Engineer: The target is a bacterial dTDP-4-dehydrorhamnose 3,5-epimerase: MEFLPTKLSGCSLIRMQPVGDSRGYFVRTFCAREFSEHGIEPHLAQASYSFNARRGTLRGLHFQAAPAMEDKLVRCIRGAIFDVMVDIRPGSPTFGDWVGYELSDSNHLQLHSVRGFAHGFQALTDDCIVAYHIAQFYEADKSAGIRWDDPDIGVEWPLEPTDQSPRDLQLPLLKDIDQERLMPY

The starting nanobody, numbered sequentially along its chain: QVQLQESGGGLVQAGGSLRLSCAASGRDFNPSVMGWFRQAPGKEREFVAAITRYVGQAKYVDSVKGRFTISRDNSKNTVYLEMNSLKPEDTAVYYCGAAPGLFPHDVDPKYYEYWGQGTQVTVSS

Co-folded model of the target and the binder:
């Protein structure tokens, strides 16, 4: 795997390297040894995927409150998404800054964040499948988020949203989140 | 082996137009971002424009907004730069670049993995 820099410390762009022949290809998406060698959490607590029916479907921005913070690895296994990580570590020189990447089934990219980030994405095609490897268990009472259109963060979403959960539409602005719920830098 | 080859440069009078092309060759090369940079003699390479694969979202440096248009044909693995209302300060070597997927709000050349050899654009007054 190739480990590419991002402008946010704690976020890594990872290129998977498919090996193929006339039948198709094989691609390793996770290697505990390679991840450890690059300072990425090699522990997997939960692996999941989501189906996203409509182009423009938007999920996020999500995190788990302290002390149940998540290290998260995200890839798109069918279709394409615009994937976003936001630095929400109080005291970070990049607090409130974001990165976004197109992840697809054809570019073989993954985005990883250490704990202390919020995550969201927008589907760029219909019928997207997004896969997650998370180094923390889901804890419902720690489930939290930030408004997708927070003006201080200023994510430049590529499409008008076409489907969002009621929960996501009622998430607070970053400025209104109790800082005791956030992981310090 | 991925190669980027620019074409369409040349000499043109101020107010004129040029169309640059950059063809990518190589097996299974599908970069999320393709872009144009330029370098004048004695200056650092600067961002001009970039475009994304799936949405075609484009970004421009302020000095070329309204005059330059970036476009992309994914079936040909080719990116284009239509340059209109050219000015002497647009004189530079223009480089095509390809990046793994950073959306073009971050235009730092260090994130571009592949580069072409450049094509000269000269705008006479």
């Amino acid at each position: 795997m190739e480990f590419l820099p991002t402008k946010l410390s704690g976020c890594s762009l990872i290129r998977m390297q498919p090996v193929g022949d006339s039948r198709g290809y094989f691609v390793r998406t996770f290697c505990a040894r390679e991840f450890s060698e690059h300072g990425i959490e090699p522990h997997l607590a939960q692996a999941s995927y989501s189906f996203n029916a409509r182009r423009g479907t938007l999920r996020g921005l999500h995190f788990q409150a302290a002390p149940a913070m998540e290290d998260k690895l995200v890839r798109c296994i069918r279709g394409a998404i615009f994937d976003v990580m936001v630095d929400i570590r109080p005291g970070s020189p990049t607090f409130g800054d974001w990165v976004g990447y197109e992840l697809s089934d054809s570019n073989h990219l993954q985005l990883h964040s250490v704990r202390g980030f919020a995550h969201g994405f927008q589907a760029l095609t219909d019928d997207c499948i997004v896969a997650y490897h998370i180094a923390q268990f889901y804890e419902a009472d720690k489930s939290a988020g930030i408004r997708w259109d927070d003006p201080d963060i200023g994510v430049e979403w590529p499409l008008e949203p076409t489907d969002q959960s009621p929960r996501d539409l009622q998430l607070p602005l970053l400025k209104d989140i109790d800082q005791e719920r956030l992981m310090p830098y | 082996q991925v190669q980027l080859q620019e074409s369409g440069g040349g000499l043109v009078q101020a107010g004129g137009s040029l169309r640059l092309s950059c063809a990518a060759s190589g097996r299974d090369f599908n970069p999320s971002v393709m872009g144009w940079f330029r370098q004048a003699p004695g200056k650092e390479r600067e961002f001009v424009a970039a475009i994304t694969r799936y949405v075609g979202q484009a970004k421009y440096v302020d000095s070329v907004k309204g005059r330059f248009t970036i476009s992309r044909d994914n079936s040909k693995n080719t990116v284009y730069l239509e340059m209109n209302s050219l000015k002497p300060e647009d004189t530079a070597v223009y480089y095509c670049g390809a990046a793994p997927g950073l959306f073009p709000h971050d235009v730092d050349p260090k994130y571009y993995e592949y580069w072409g050899q450049g094509t000269q654009v000269t705008v006479s007054s």

Analyst: All structures and effects here come from computational prediction, not from experimental measurement.

Engineer: The first trial gives the nanobody Tyr111Phe and Glu113Asp, both in CDR3. What happens?

Analyst: The predicted effect is negative. Originally, Tyr111 rests against the target's Lys7, and Glu113 forms a salt bridge with its Arg15. The variant has no reliable placement, so its contacts are unknown, but shorter aspartate may struggle to reach the arginine.

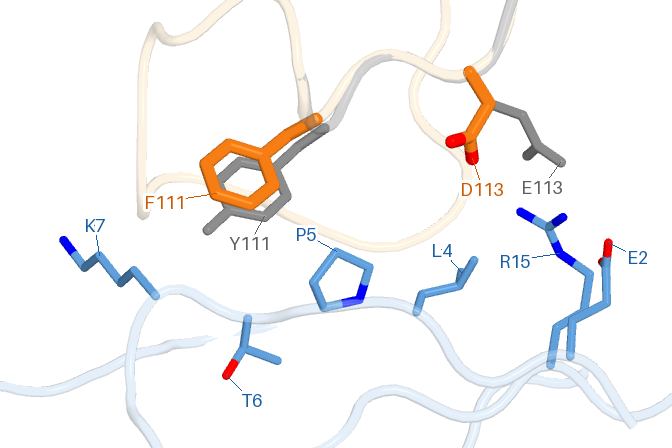
Tyr111Phe and Glu113Asp are overlaid on the earlier pose, with old side chains gray, new ones orange and target residues, including Lys7 and Arg15, blue. Throughout, dashed lines are the polar contacts of just the one model drawn; only those that persist from model to model count as bonds in the text.

Engineer: What about Ser32Gly in CDR1 with Gln57Arg in CDR2?

Analyst: That is a predicted loss. Ser32 hydrogen-bonds to the target's Asn107 and touches its Glu102, while Gln57 lies against target Pro158. The new pose is uncertain, though glycine has no hydroxyl to offer the asparagine.

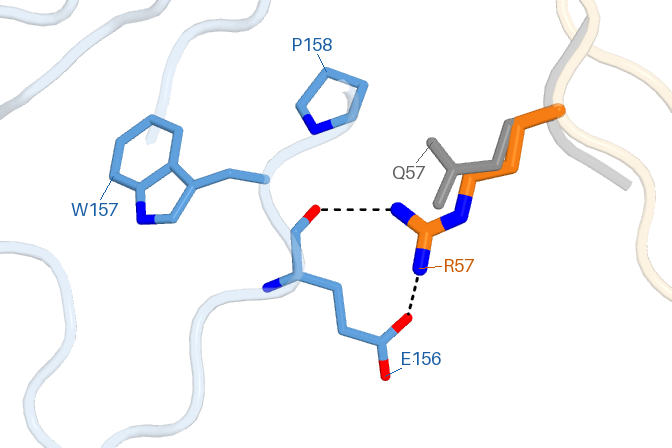
Gln57Arg is shown with target Glu156, Trp157 and Pro158.

Engineer: And Ser32Arg with Phe103Leu in CDR3?

Analyst: The pair gives a predicted loss, with no dependable pose. Phe103 packs against target Phe82 and shares a backbone hydrogen bond with target Gly100. Leucine gives up that aromatic pairing, and arginine may be too large for the serine's spot.

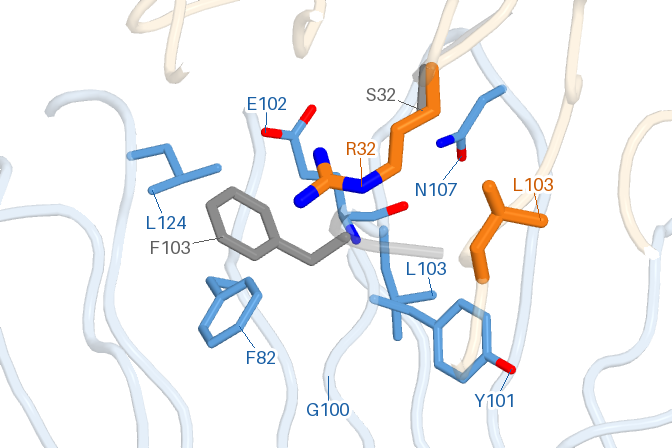
Ser32Arg and Phe103Leu are overlaid on the earlier pose, with target Phe82, Glu102 and Asn107.

Engineer: How do Thr52Lys and Gln57Met fare in CDR2?

Analyst: Their predicted effect is negative. Thr52 only grazes the target's Glu102. Lysine could in principle pair with that acid, and methionine could cover target Pro158, but no trustworthy arrangement emerges to support either idea.

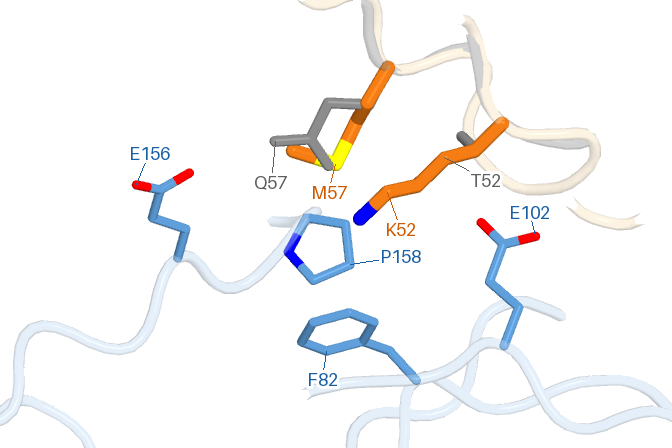
Thr52Lys and Gln57Met are overlaid on the earlier pose, with target Glu102 and Pro158.

Engineer: What comes of Thr52His with Pro100Asp in CDR3?

Analyst: A predicted loss, with the nanobody's position unresolved. Pro100 lightly brushes the target's Leu13, Arg15, Asn107 and Leu109. Aspartate might suit the arginine, but it would also put charge beside two leucines and loosen the loop. The histidine's share is unknown.

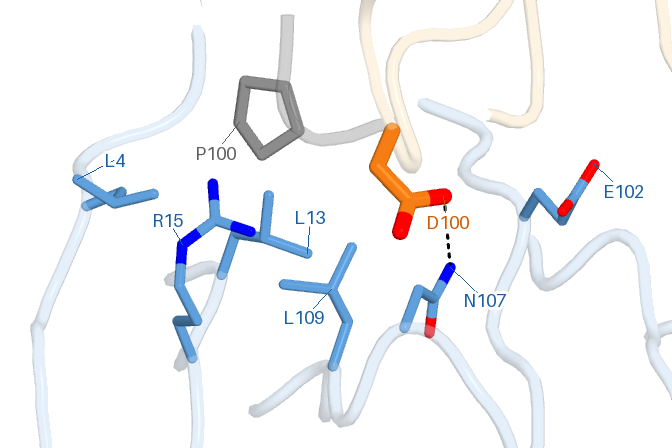
Pro100Asp is shown with target Leu13, Arg15, Asn107 and Leu109.

Engineer: Suppose we combine Val55Ile in CDR2 with Tyr111Ile?

Analyst: The predicted effect is negative. Val55 sits against the target's Pro158 and Leu159, and isoleucine keeps that nonpolar character. Losing the ring beside target Lys7 may matter more, but with no credible pose the contacts cannot settle it.

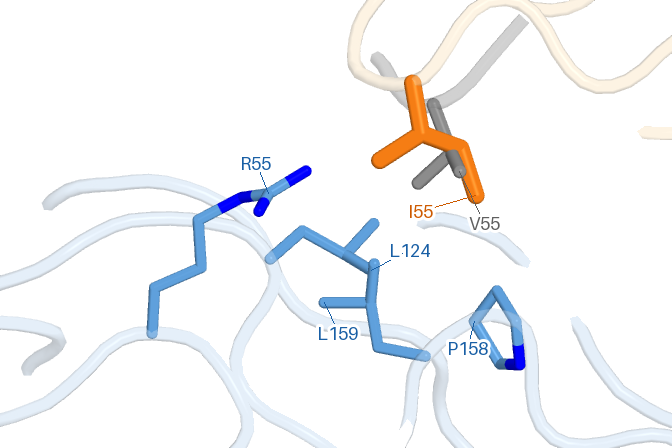
Val55Ile is shown with target Leu124, Pro158 and Leu159.

Engineer: What do Gln57Leu and Glu113Asn do?

Analyst: They bring a predicted loss and an uncertain placement. Neutralizing Glu113 would ease its repulsion from target Glu2, but also forfeit the salt bridge to target Arg15. Leucine's fit against target Pro158 cannot be judged.

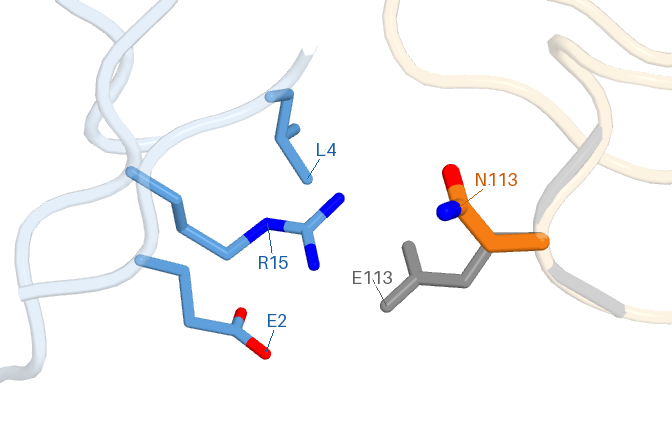
Glu113Asn is overlaid on the earlier pose, with target Glu2, Leu4 and Arg15.

Engineer: How about Val55Tyr with His105Lys in CDR3?

Analyst: This trial shows a predicted loss, without a convincing pose. His105 hydrogen-bonds to the target's Lys7, so lysine there would bring two positive charges together. Tyrosine might also crowd the patch that valine occupies.

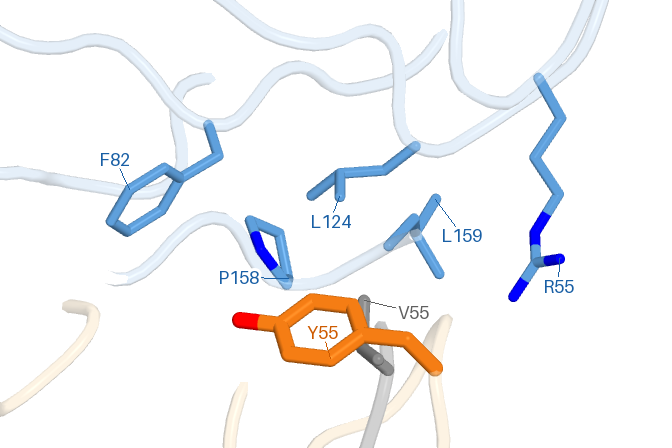
Val55Tyr is shown with target Leu124, Pro158 and Leu159.

Engineer: And Tyr54Ile in CDR2 with Pro100Phe?

Analyst: The predicted effect is about neutral, so the starting design remains the current lead. Ile54 touches the target's Ala80, Glu102 and Leu124 just as tyrosine does, and Phe100 leans on target Arg15. The nanobody's Arg53 gains a salt bridge to target Glu102, while its Gly101 loses a backbone hydrogen bond to that residue. These changes may offset each other.

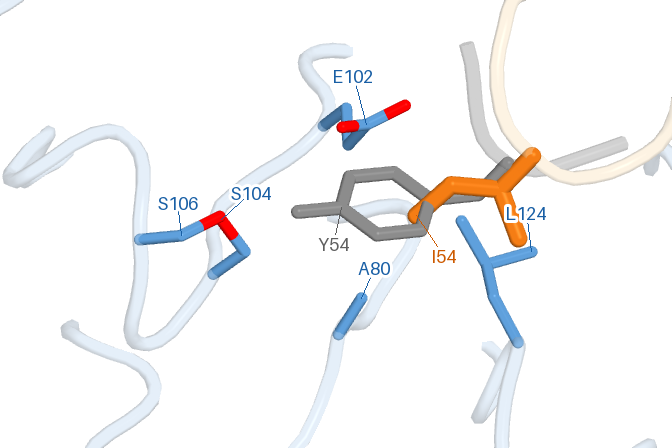
Tyr54Ile is shown with target Ala80, Glu102 and Leu124.

Engineer: What follows from Gly101Ser and Phe103Tyr?

Analyst: A predicted loss follows, and the complex is poorly defined. Both original residues hydrogen-bond to a target strand through their backbones, Gly101 to Glu102 and Phe103 to Gly100. Such close pairing may leave little room for a serine side chain or tyrosine's hydroxyl.

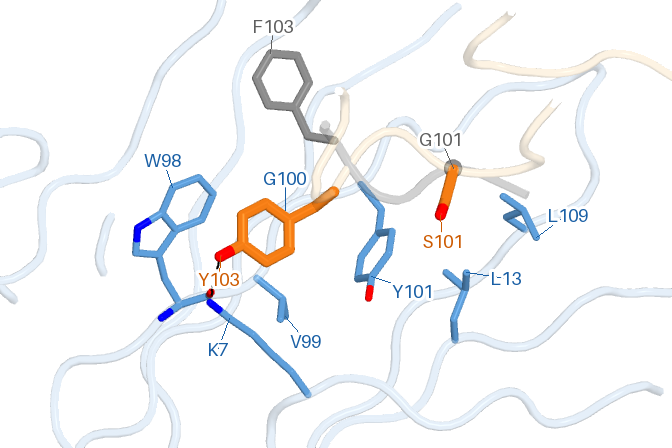
Gly101Ser and Phe103Tyr are shown with target Trp98, Gly100 and Tyr101.

Engineer: What about Tyr54Lys with Gly101Val?

Analyst: The effect is predicted to be negative, with no firm placement. Lysine could complement target Glu102, but Tyr54's other partners, Ala80 and Leu124, are nonpolar. Branched valine may also obstruct the close backbone approach that glycine allows.

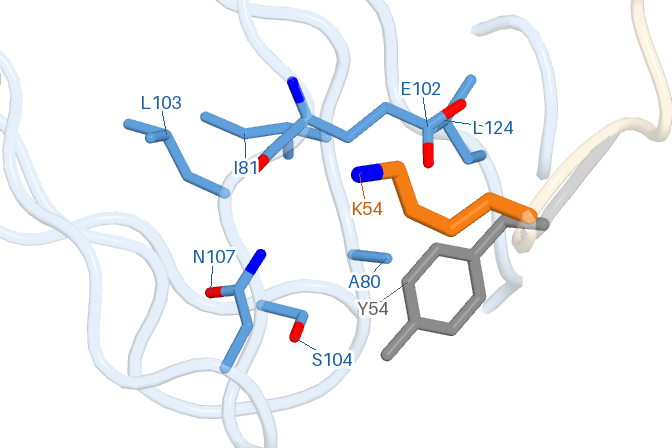
Tyr54Lys is overlaid on the earlier pose, with target Ala80, Glu102 and Leu124.

Engineer: How do two arginines, Ser32Arg and Val55Arg, perform?

Analyst: They yield a predicted loss. The pose is unreliable, but one replaces the small hydrogen-bonding partner of target Asn107, and the other brings charge to nonpolar target Pro158 and Leu159. Either could be responsible.

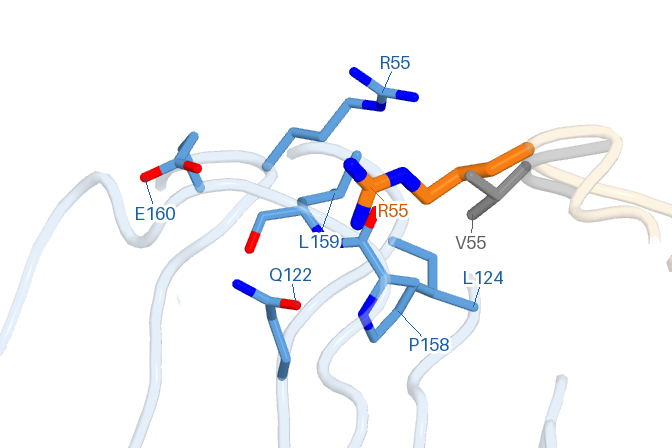
Val55Arg is overlaid on the earlier pose, with target Arg55, Pro158 and Leu159.

Engineer: And Pro100Glu with Phe103Lys?

Analyst: Their predicted effect is negative, and the nanobody is not placed with any certainty. Both put charges where nonpolar residues meet the target. Lysine in particular seems a poor substitute for a ring against target Phe82.

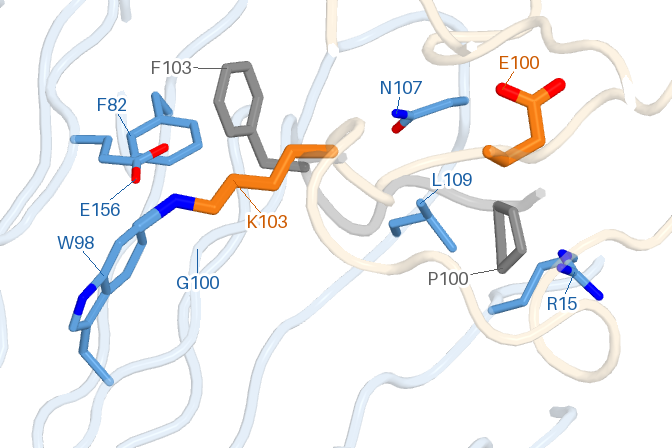
Pro100Glu and Phe103Lys are shown with target Arg15, Phe82 and Leu109.

Engineer: What happens with Thr52Asn and, in CDR3, Asp106Lys?

Analyst: The trial ends in a predicted loss, leaving the pose in doubt. Asp106 lies against the target's Lys7, so reversing its charge plausibly causes repulsion. Thr52's faint contact says little about the asparagine.

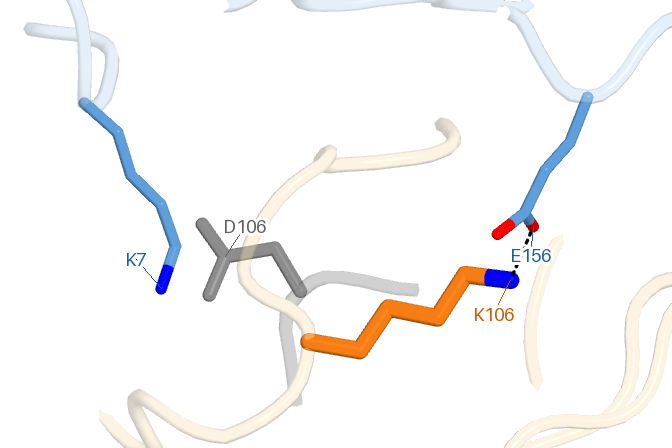
Asp106Lys is shown with target Lys7 and Glu156.

Engineer: How about Pro100Gly with Glu113Pro?

Analyst: A predicted loss results, with no clear docking arrangement. Glycine removes the ring near target Leu13 and adds flexibility, while proline constrains the backbone at 113 and cannot form a salt bridge with target Arg15.

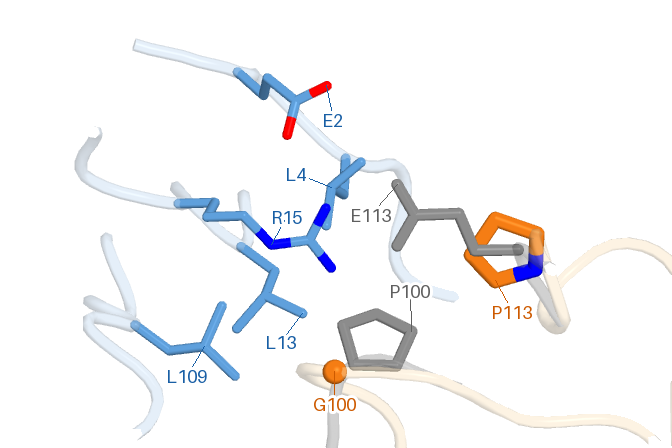
Pro100Gly and Glu113Pro are overlaid on the earlier pose, with target Leu13, Arg15 and Leu109.

Engineer: And Ser32Arg with Leu102Val in CDR3?

Analyst: The predicted effect is negative, and the new contacts are indeterminate. The nanobody's Leu102 rests on target Tyr101, which valine may reach less well. All three pairings with Ser32Arg fall short, which casts suspicion on it without isolating it.

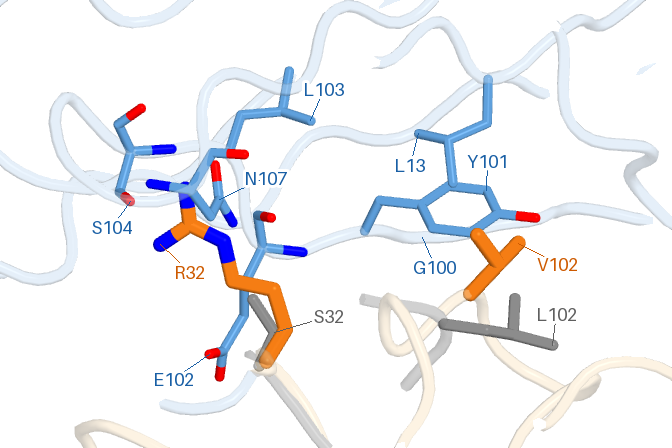
Ser32Arg and Leu102Val are overlaid on the earlier pose, with target Tyr101, Glu102 and Asn107.

Engineer: What do Phe29Asp in CDR1 and Tyr54Thr do?

Analyst: They give a predicted gain, and this variant becomes the current lead. Thr54 keeps tyrosine's contact with target Leu124, drops the one with Ala80 and hydrogen-bonds to the target's Glu102. A compact hydroxyl-bearing residue seems to suit this mixed surface, although the nanobody's Val55 loses touch with target Pro158. Position 29 has no consistent target contact before or after, but an indirect contribution remains possible.

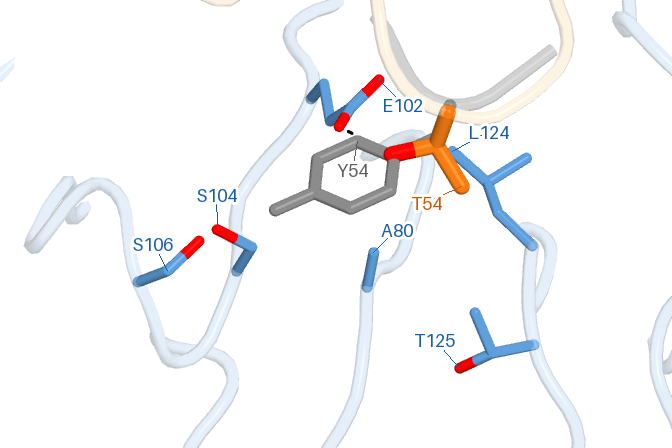
Tyr54Thr is shown with target Ala80, Glu102 and Leu124.

Engineer: On that lead, what about Val55Leu and Leu102Asn?

Analyst: The predicted effect is positive, so both mutations are kept. Val55 touches the target's Leu124 and Leu159, and the longer leucine also reaches Pro158. The nanobody's Leu102 by now only skims target Gly100 and Tyr101, whereas Asn102 both packs against Tyr101 and hydrogen-bonds to it. The nanobody's Gln57 also gains a hydrogen bond to the Pro158 backbone, and its Phe103 settles against target Gly100. Either mutation, or both, could account for the gain.

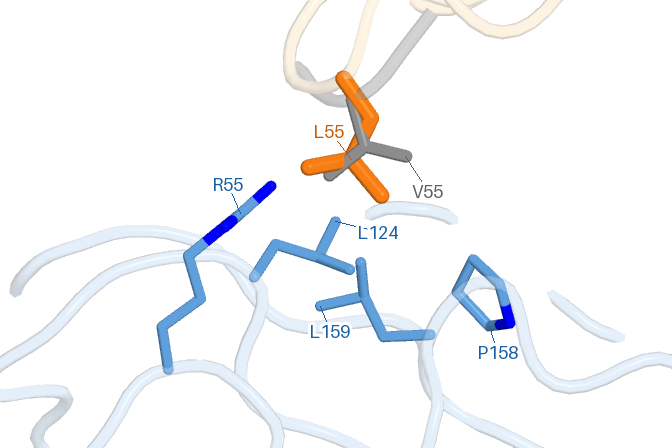
Val55Leu is shown with target Leu124, Pro158 and Leu159.

Engineer: Which design comes out best overall?

Analyst: The one carrying Phe29Asp, Tyr54Thr, Val55Leu and Leu102Asn. It shows a large predicted gain over the start, though confidence in its modelled interface is only moderate.

Its sequence is: QVQLQESGGGLVQAGGSLRLSCAASGRDDNPSVMGWFRQAPGKEREFVAAITRTLGQAKYVDSVKGRFTISRDNSKNTVYLEMNSLKPEDTAVYYCGAAPGNFPHDVDPKYYEYWGQGTQVTVSS

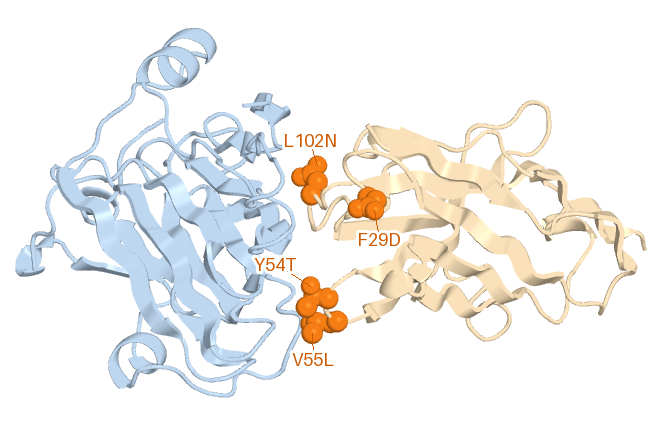
The final complex is shown with the target pale blue, the nanobody pale orange and side chains that differ from the start as orange spheres.

Engineer: So what does this target want from a binder?

Analyst: The predictions favor a CDR3 lying close along the target's strand around Gly100. That means keeping the nanobody's Gly101 small and its Phe103 aromatic, with the ring against target Phe82 and Trp98. Beside them, Asn102 supplies a hydrogen bond to target Tyr101, and the nanobody's Pro100 and Pro104 cover target Leu13 and Trp98.

In CDR2, they favor a small hydroxyl-bearing residue at 54 for target Glu102, leucine at 55 for the nonpolar patch of Leu124, Pro158 and Leu159, and glutamine at 57 for the Pro158 backbone. Elsewhere, the nanobody's Ser32 hydrogen-bonds to target Asn107, its Asp28 and Glu113 form salt bridges with Arg15, and its His105 meets Lys7.

They disfavor positive charges facing target Lys7, charged residues at nanobody positions 55, 100 and 103, arginine at 32, and shortening or neutralizing Glu113. Because every trial pairs two mutations, each of these single-position preferences remains an inference.